Substitutions in a minibinder against a Yersinia alsatica UTRA domain

The surface covered by the binder consisted of a helical stretch of the target, where hydrophobic side chains lay among polar and charged ones, together with nearby strand residues and part of another helix. The target was a UTRA domain-containing protein from Yersinia alsatica, possibly just one domain of it, and the binder was a 73-residue minibinder. All structures and binding effects here were computed rather than measured, and may be mistaken.

Target sequence: MVRSDPYALISDLIEKNYGVKSKEVRQTITAVGVSPKIAKVLGVEPGSPALRIVRRYVDHNGETFVMTISIHPADRYACSIVLRPQS

Starting binder: MSEEERERVEELAEAFVRYVLREGEEVDDPAEIQRMGRVLLHIIEEDLKEMLSPEQFSFFVDYAFSKLKEELN

Here is the predicted structure of the unmutated complex.
């Protein structure tokens, strides 16, 4: 019998709590040039175009309790949004 | 805390560190990764305390952040 996966346990706890604590997620996307350190990690040219995505997870009191920052090379990522009219 | 208990807590802490490092793999600044680790710990703290004794939880935190610092240097 395989023992339970500790990584899956950790990820499940984090994802569960994001769903319970979050009232909203505020996302800011900006265009940036990839820094030399990140370019080496991602295998891209320094200064190449990327999307910098900042997400602020806001609780029911209006306070940010988690903020994440990620860098996505523009040729490997697209941000798609569906907007639906609502009454 | 027994050796078996310690090894189990270390395993869980290392998994936490891997999660933090994966979430931060595109982040250039080690200080930002360390802050993310502290926030992520806060998010799951209550659940961890239900799973771990106070002694085990204290060890988890110390071990995890020691390992995270080591991996970022």
């Amino acid at each position: 019998m395989v023992r339970s996966d500790p990584y899956a346990l950790i990820s499940d706890l984090i994802e569960k709590n994001y769903g319970v604590k979050s009232k909203e997620v505020r996302q800011t996307i900006t265009a940036v040039g990839v820094s030399p350190k990140i370019a080496k990690v991602l295998g891209v040219e320094p200064g190449s175009p990327a999307l910098r995505i900042v997400r602020r997870y806001v609780d029911h009191n209006g306070e940010t309790f988690v903020m994440t920052i990620s860098i996505h090379p523009a040729d490997r990522y697209a941000c798609s949004i569906v907007l639906r009219p609502q009454s | 805390m027994s050796e078996e208990e310690r090894e189990r807590v270390e395993e869980l802490a290392e998994a936490f560190v891997r999660y933090v490092l994966r979430e931060g793999e595109e982040v250039d600044d080690p200080a930002e990764i360390q802050r993310m680790g502290r926030v992520l710990l806060h998010i799951i703290e209550e659940d961890l305390k239900e799973m771990l004794s106070p002694e085990q939880f204290s060890f988890f935190v110390d071990y995890a952040f020691s390992k995270l610092k080591e991996e970022l240097n």

At the start, L12, A15, F16, R18, Y19 and R22 of binder helix 1 covered target P6, Y7, I10, S11 and I14. Binder helix 2 lay over target L9, L13, I14, N17, Y18, F65 and V66, and binder D47 formed a salt bridge with target K16. The connecting loop reached target K37, I38, L42 and I71. Every substitution below was in the binder.

The model estimated that R22I, in helix 1, greatly boosted binding. Arginine had rested only against target Y7, whereas isoleucine sat among target Y7, I38, L42, I69 and I71. This hydrophobic cluster probably suited a branched, nonpolar side chain better than a long, charged one. The binder shifted, bringing its R18 onto target V41 and L42 and drawing its V39 away from target V66. The mutant became the best design so far.

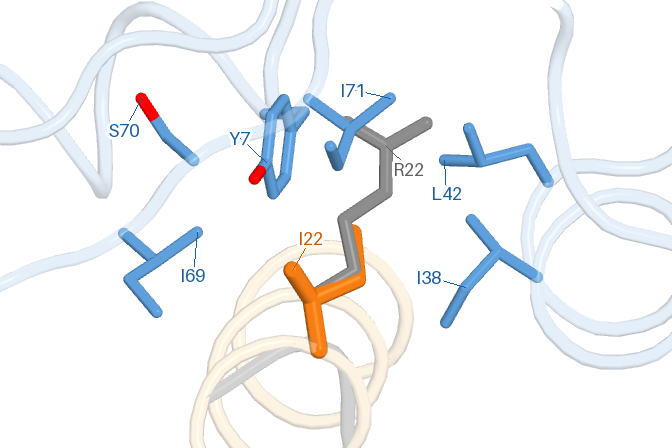
R22I with target Y7, I38, L42, I69, S70 and I71, the old binder laid onto the new pose (old side chain gray, new one orange, target residues blue). In every panel, a dashed line is a polar contact in that particular model; the discussion ignores those that don't recur across predictions.

Next to the best design so far, the L48A mutant was predicted to bind about equally well. This helix 2 leucine had only grazed target L13, so alanine, with no lasting target contact, apparently gave up little. The substitution was not kept.

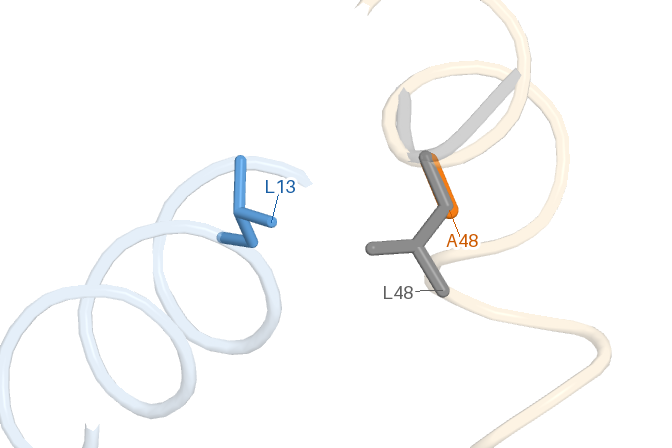
L48A with target L13.

The double mutant L12Q with I43A was classed as roughly neutral for predicted affinity. In helix 1, binder L12 had leaned on target I10, while glutamine merely brushed target P6, L9 and I10. In helix 2, alanine at 43 kept the contact with target Y18 but lost that with target N17. Neither original side chain seemed essential, and neither substitution was carried forward.

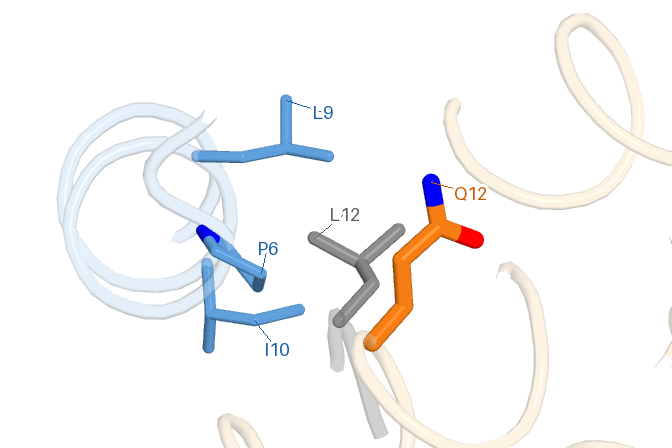
L12Q with target P6, L9 and I10.

Against the best design so far, L12M with E23K lost heavily on predicted binding. Binder L12 had touched target I10, and binder E23 had lain against target strand residues T68 and I69, with a hydrogen bond to the latter's backbone. The mutant could not be placed reliably on the target. Lysine may have been unable to replace glutamate in that bond, but neither substitution was tested alone. Both were dropped.

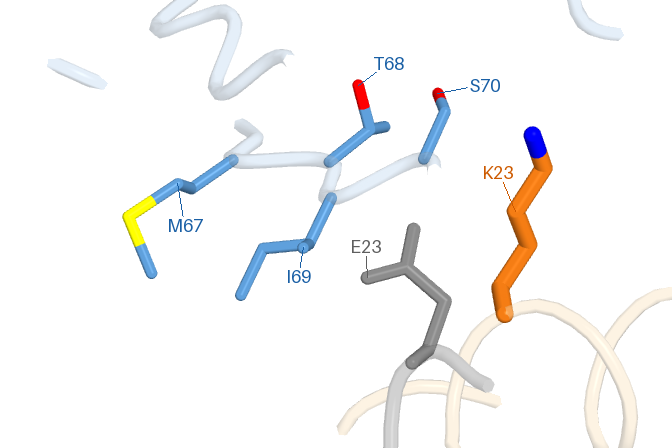
E23K with target M67, T68, I69 and S70.

For F16M with L21A, both in helix 1, the model expected binding to fall sharply. Binder F16 had contacted target I10, and binder L21 target V41; the mutant gave no trustworthy pose for comparison. Losing the aromatic ring, shortening the leucine, or both could have weakened the hydrophobic packing. The pair was discarded.

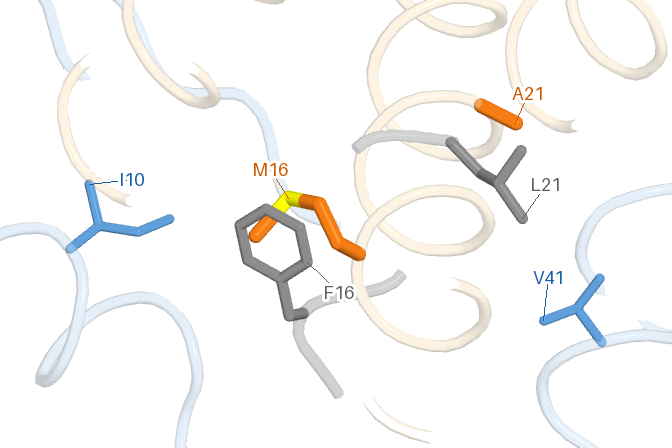
F16M and L21A with target I10 and V41.

I22K was computed to be strongly unfavorable for binding. Of the hydrophobic cluster that isoleucine had occupied, lysine only skimmed target Y7. The pose moved, with binder R18 leaving target V41 and L42 and binder V39 returning to target V66, much as in the starting design. This suggested that the cluster accommodated a positive charge poorly. Isoleucine stayed.

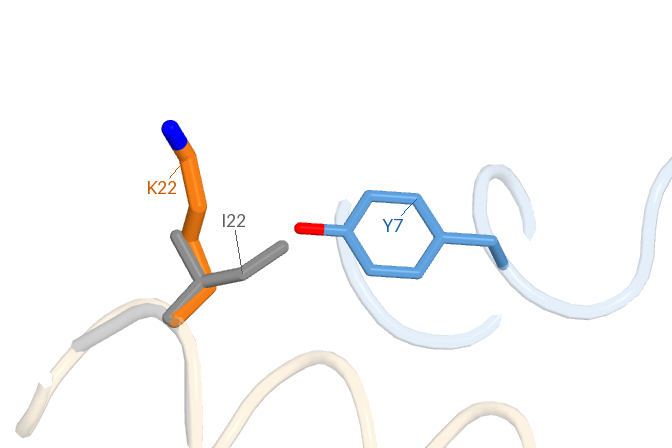
I22K with target Y7, the old binder laid onto the new pose.

The model estimated that F16L with L48A greatly diminished binding. Binder F16 had packed against target I10 and binder L48 had lightly touched target L13, but the mutant's placement was uncertain. Since L48A alone had changed little, F16L was the likelier cause, although a joint effect remained possible. The ring may have supported the binder's own fold as well as the interface. Neither substitution was kept.

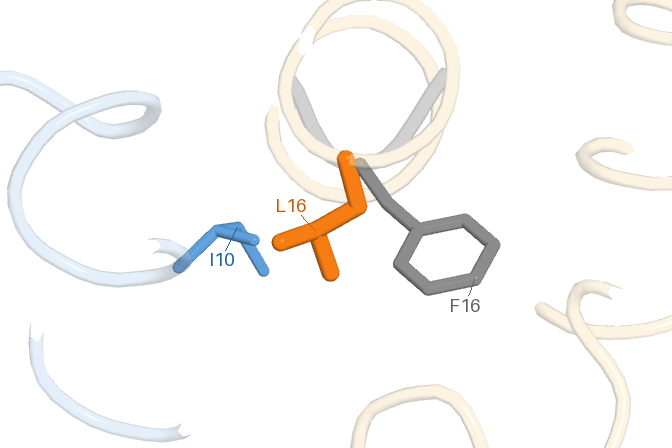
F16L with target I10, the mutant laid onto the earlier design's pose.

Compared with the best design so far, the mutant carrying Y19Q and I44T was predicted to bind far worse. Binder Y19 had spanned target Y7, I10, S11 and I14, while binder I44, in helix 2, had met target L13 and I14. No dependable complex emerged for the mutant. Smaller, polar side chains plausibly covered this largely hydrophobic face poorly, though the two effects could not be separated. Both were set aside.

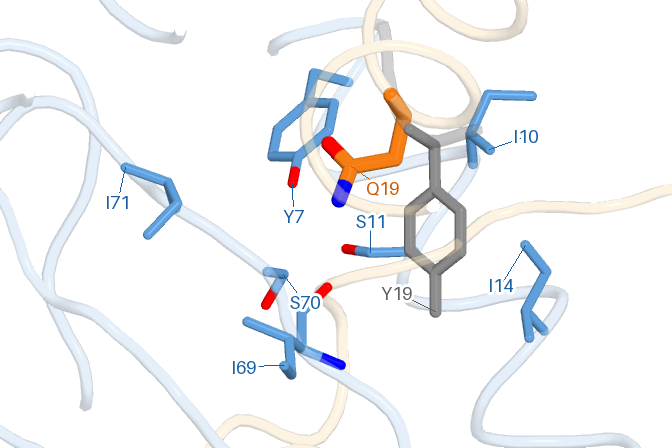
Y19Q with target Y7, I10, S11, I14, I69, S70 and I71, the mutant laid onto the earlier design's pose.

Mutant I43R came out as about neutral for computed affinity. Packing against target N17 and Y18 gave way to a hydrogen bond with target Y18. Binder Y19 gained a hydrogen bond to target E15, but binder R18 and I22 left target L42, and binder E25 lost its backbone hydrogen bond to target K37. Gains and losses may have cancelled, and arginine was not adopted.

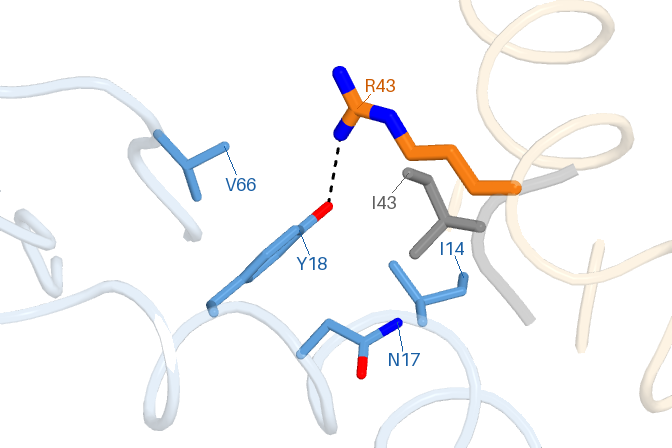
I43R with target I14, N17, Y18 and V66.

Against the best design so far, L12R with I44V roughly tied on predicted binding. Arginine at 12 lay against target L9, where leucine had met target I10. Valine at 44 preserved the contacts with target L13 and I14, suggesting that a slightly smaller nonpolar side chain sufficed there. The design stayed as it was.

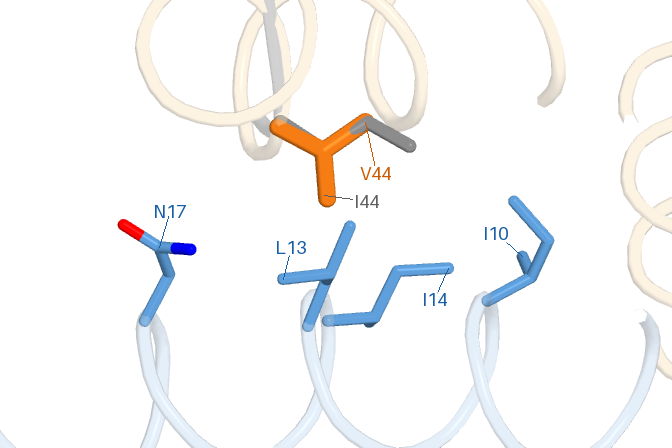
I44V with target I10, L13, I14 and N17.

For L21V, the model expected binding to hold. Valine reached target V41 as leucine had, which probably explained the tie. Leucine was retained.

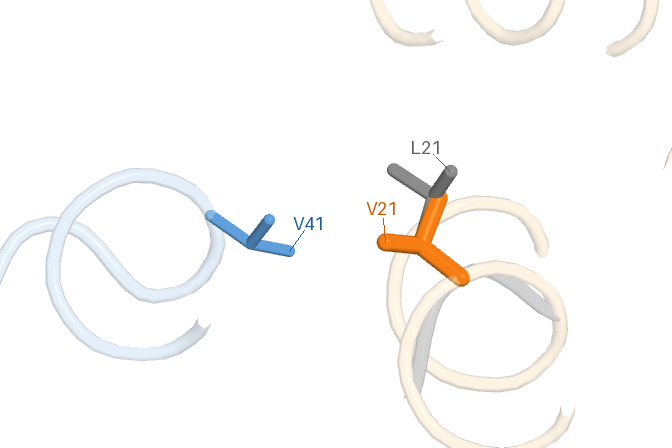
L21V with target V41.

L21V with I22D was predicted to be highly unfavorable for binding. Aspartate formed a hydrogen bond to target Y7 but gave up isoleucine's hydrophobic packing. The binder shifted, and neither its V21 nor its R18 held on to target V41. Because L21V alone had been tolerated, the loss pointed to I22D: a negative charge seemed no more welcome in the cluster than a positive one. The mutant was dropped.

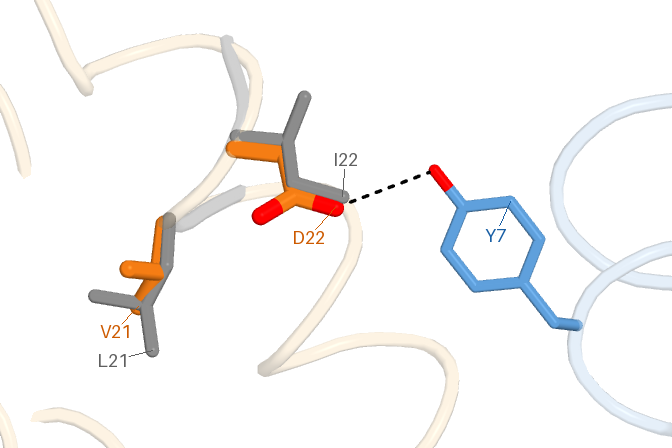
I22D and L21V with target Y7, the old binder laid onto the new pose.

The model estimated that Y19F with I43L boosted binding. Phenylalanine kept tyrosine's contacts with target Y7, I10, S11 and I14, so the hydroxyl appeared dispensable. Leucine at 43 kept target N17 and Y18 and added target I14, while binder L40 gained target Y18. Fuller nonpolar coverage of this helix may have helped, but neither substitution could be credited alone. Both joined R22I in the best design so far.

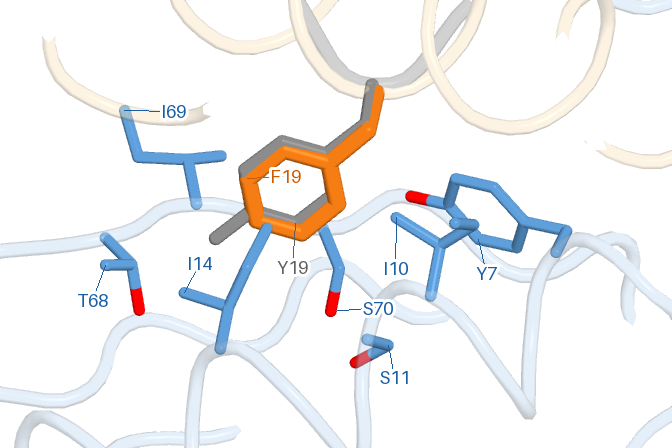
Y19F with target Y7, I10, S11, I14, T68, I69 and S70.

Next to that design, the loop mutant E25F was modelled as binding about equally well. Phenylalanine lost glutamate's hydrogen bond to target S35 and added packing against target K37, while the backbone hydrogen bond to that lysine and the contact with target I38 persisted. Binder I22, however, lost touch with target I38. The exchange looked even and was not kept.

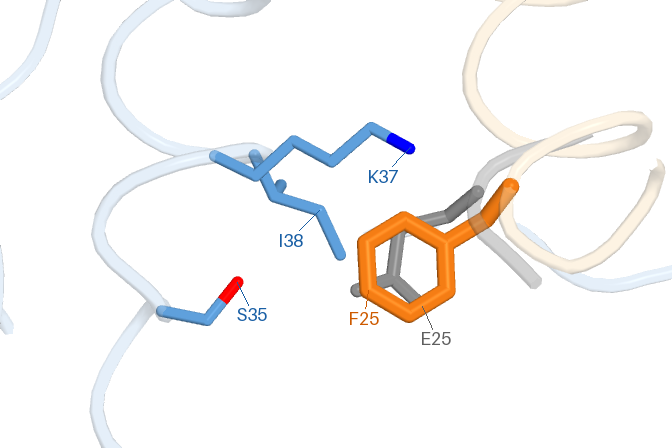
E25F with target S35, K37 and I38.

The prediction for mutant I44M was affinity-neutral. Methionine kept isoleucine's contacts with target L13 and I14 and extended to target I10. The contacts did not explain why the added reach brought no benefit. Isoleucine remained.

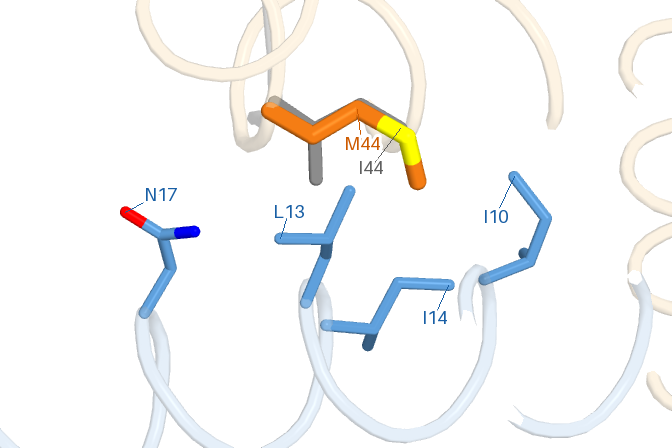
I44M with target I10, L13, I14 and N17.

Against the best design so far, I22G lost by a wide margin on predicted binding. Isoleucine had touched target Y7, I38, L42 and I71, whereas glycine made no persistent contact. Binder R18 also lost target V41, and binder E25 lost target K37 and I38. Avoiding charge was apparently not enough: the site seemed to need filling, and glycine may also have loosened the helix. It was rejected.

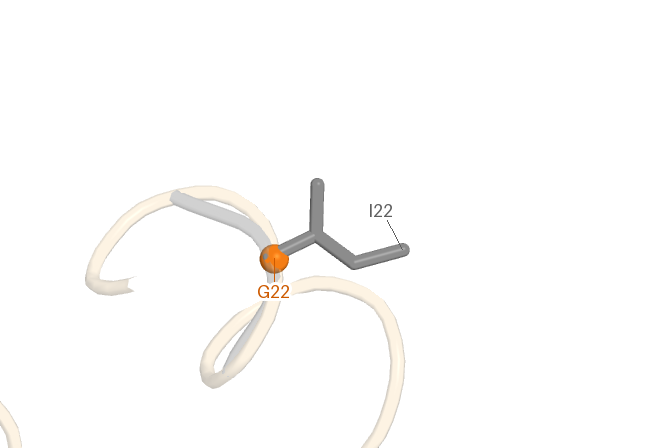
I22G, the old binder laid onto the new pose, with no target residue near enough to draw.

For R18Q, in helix 1, the model expected binding to rise substantially. Glutamine kept arginine's contacts with target Y7, V41 and L42 and added a hydrogen bond to the backbone of target V41. The shorter, neutral amide probably satisfied that backbone group without holding a charge beside hydrophobic side chains. The substitution was kept.

The best design overall thus carried R18Q, Y19F, R22I and I43L. It was predicted to bind far better than the starting binder, and its interface was modelled with confidence.

Final binder: MSEEERERVEELAEAFVQFVLIEGEEVDDPAEIQRMGRVLLHLIEEDLKEMLSPEQFSFFVDYAFSKLKEELN

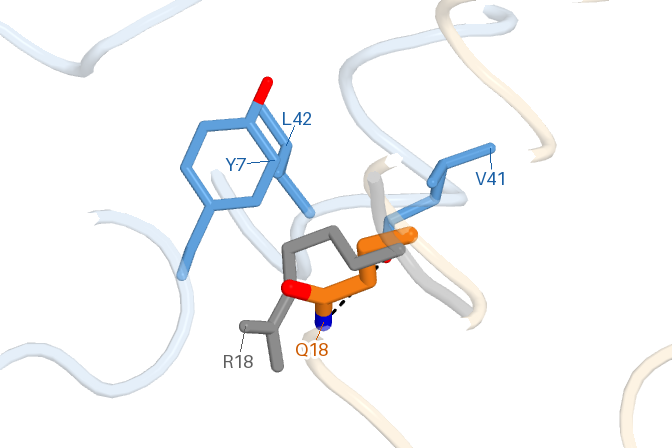
R18Q with target Y7, V41 and L42.



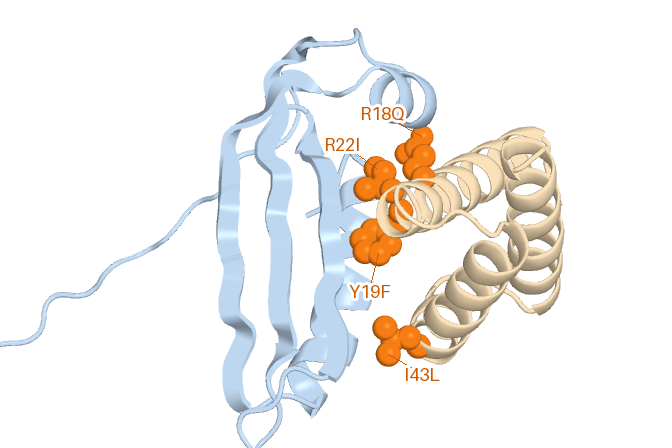
The whole final complex, target pale blue and binder pale orange, with side chains that differ from the start as orange spheres.

The predictions favored a binder that filled the hydrophobic cluster of target Y7, I38, L42 and I71 from position 22, where isoleucine far outdid arginine, lysine, aspartate and glycine. Beside it, they favored glutamine at binder 18, hydrogen-bonded to the backbone of target V41. Over target I10, L13, I14 and Y18, the preferred design placed aromatic rings at binder 16 and 19 and aliphatic side chains at 40, 43 and 44, although much of that evidence came from paired substitutions and position 40 was never varied. It also retained polar links from binder E23 to the backbone of target I69, and from the untested binder D47 to target K16 and N17.

Binder positions 12, 25, 43 and 48 tolerated some quite different side chains, while 21 accepted valine and 44 accepted valine or methionine. The predictions argued most clearly against a charge or a missing side chain at binder 22. Less directly, they argued against removing the ring at 16, putting small polar residues at both 19 and 44, and reversing the charge at 23.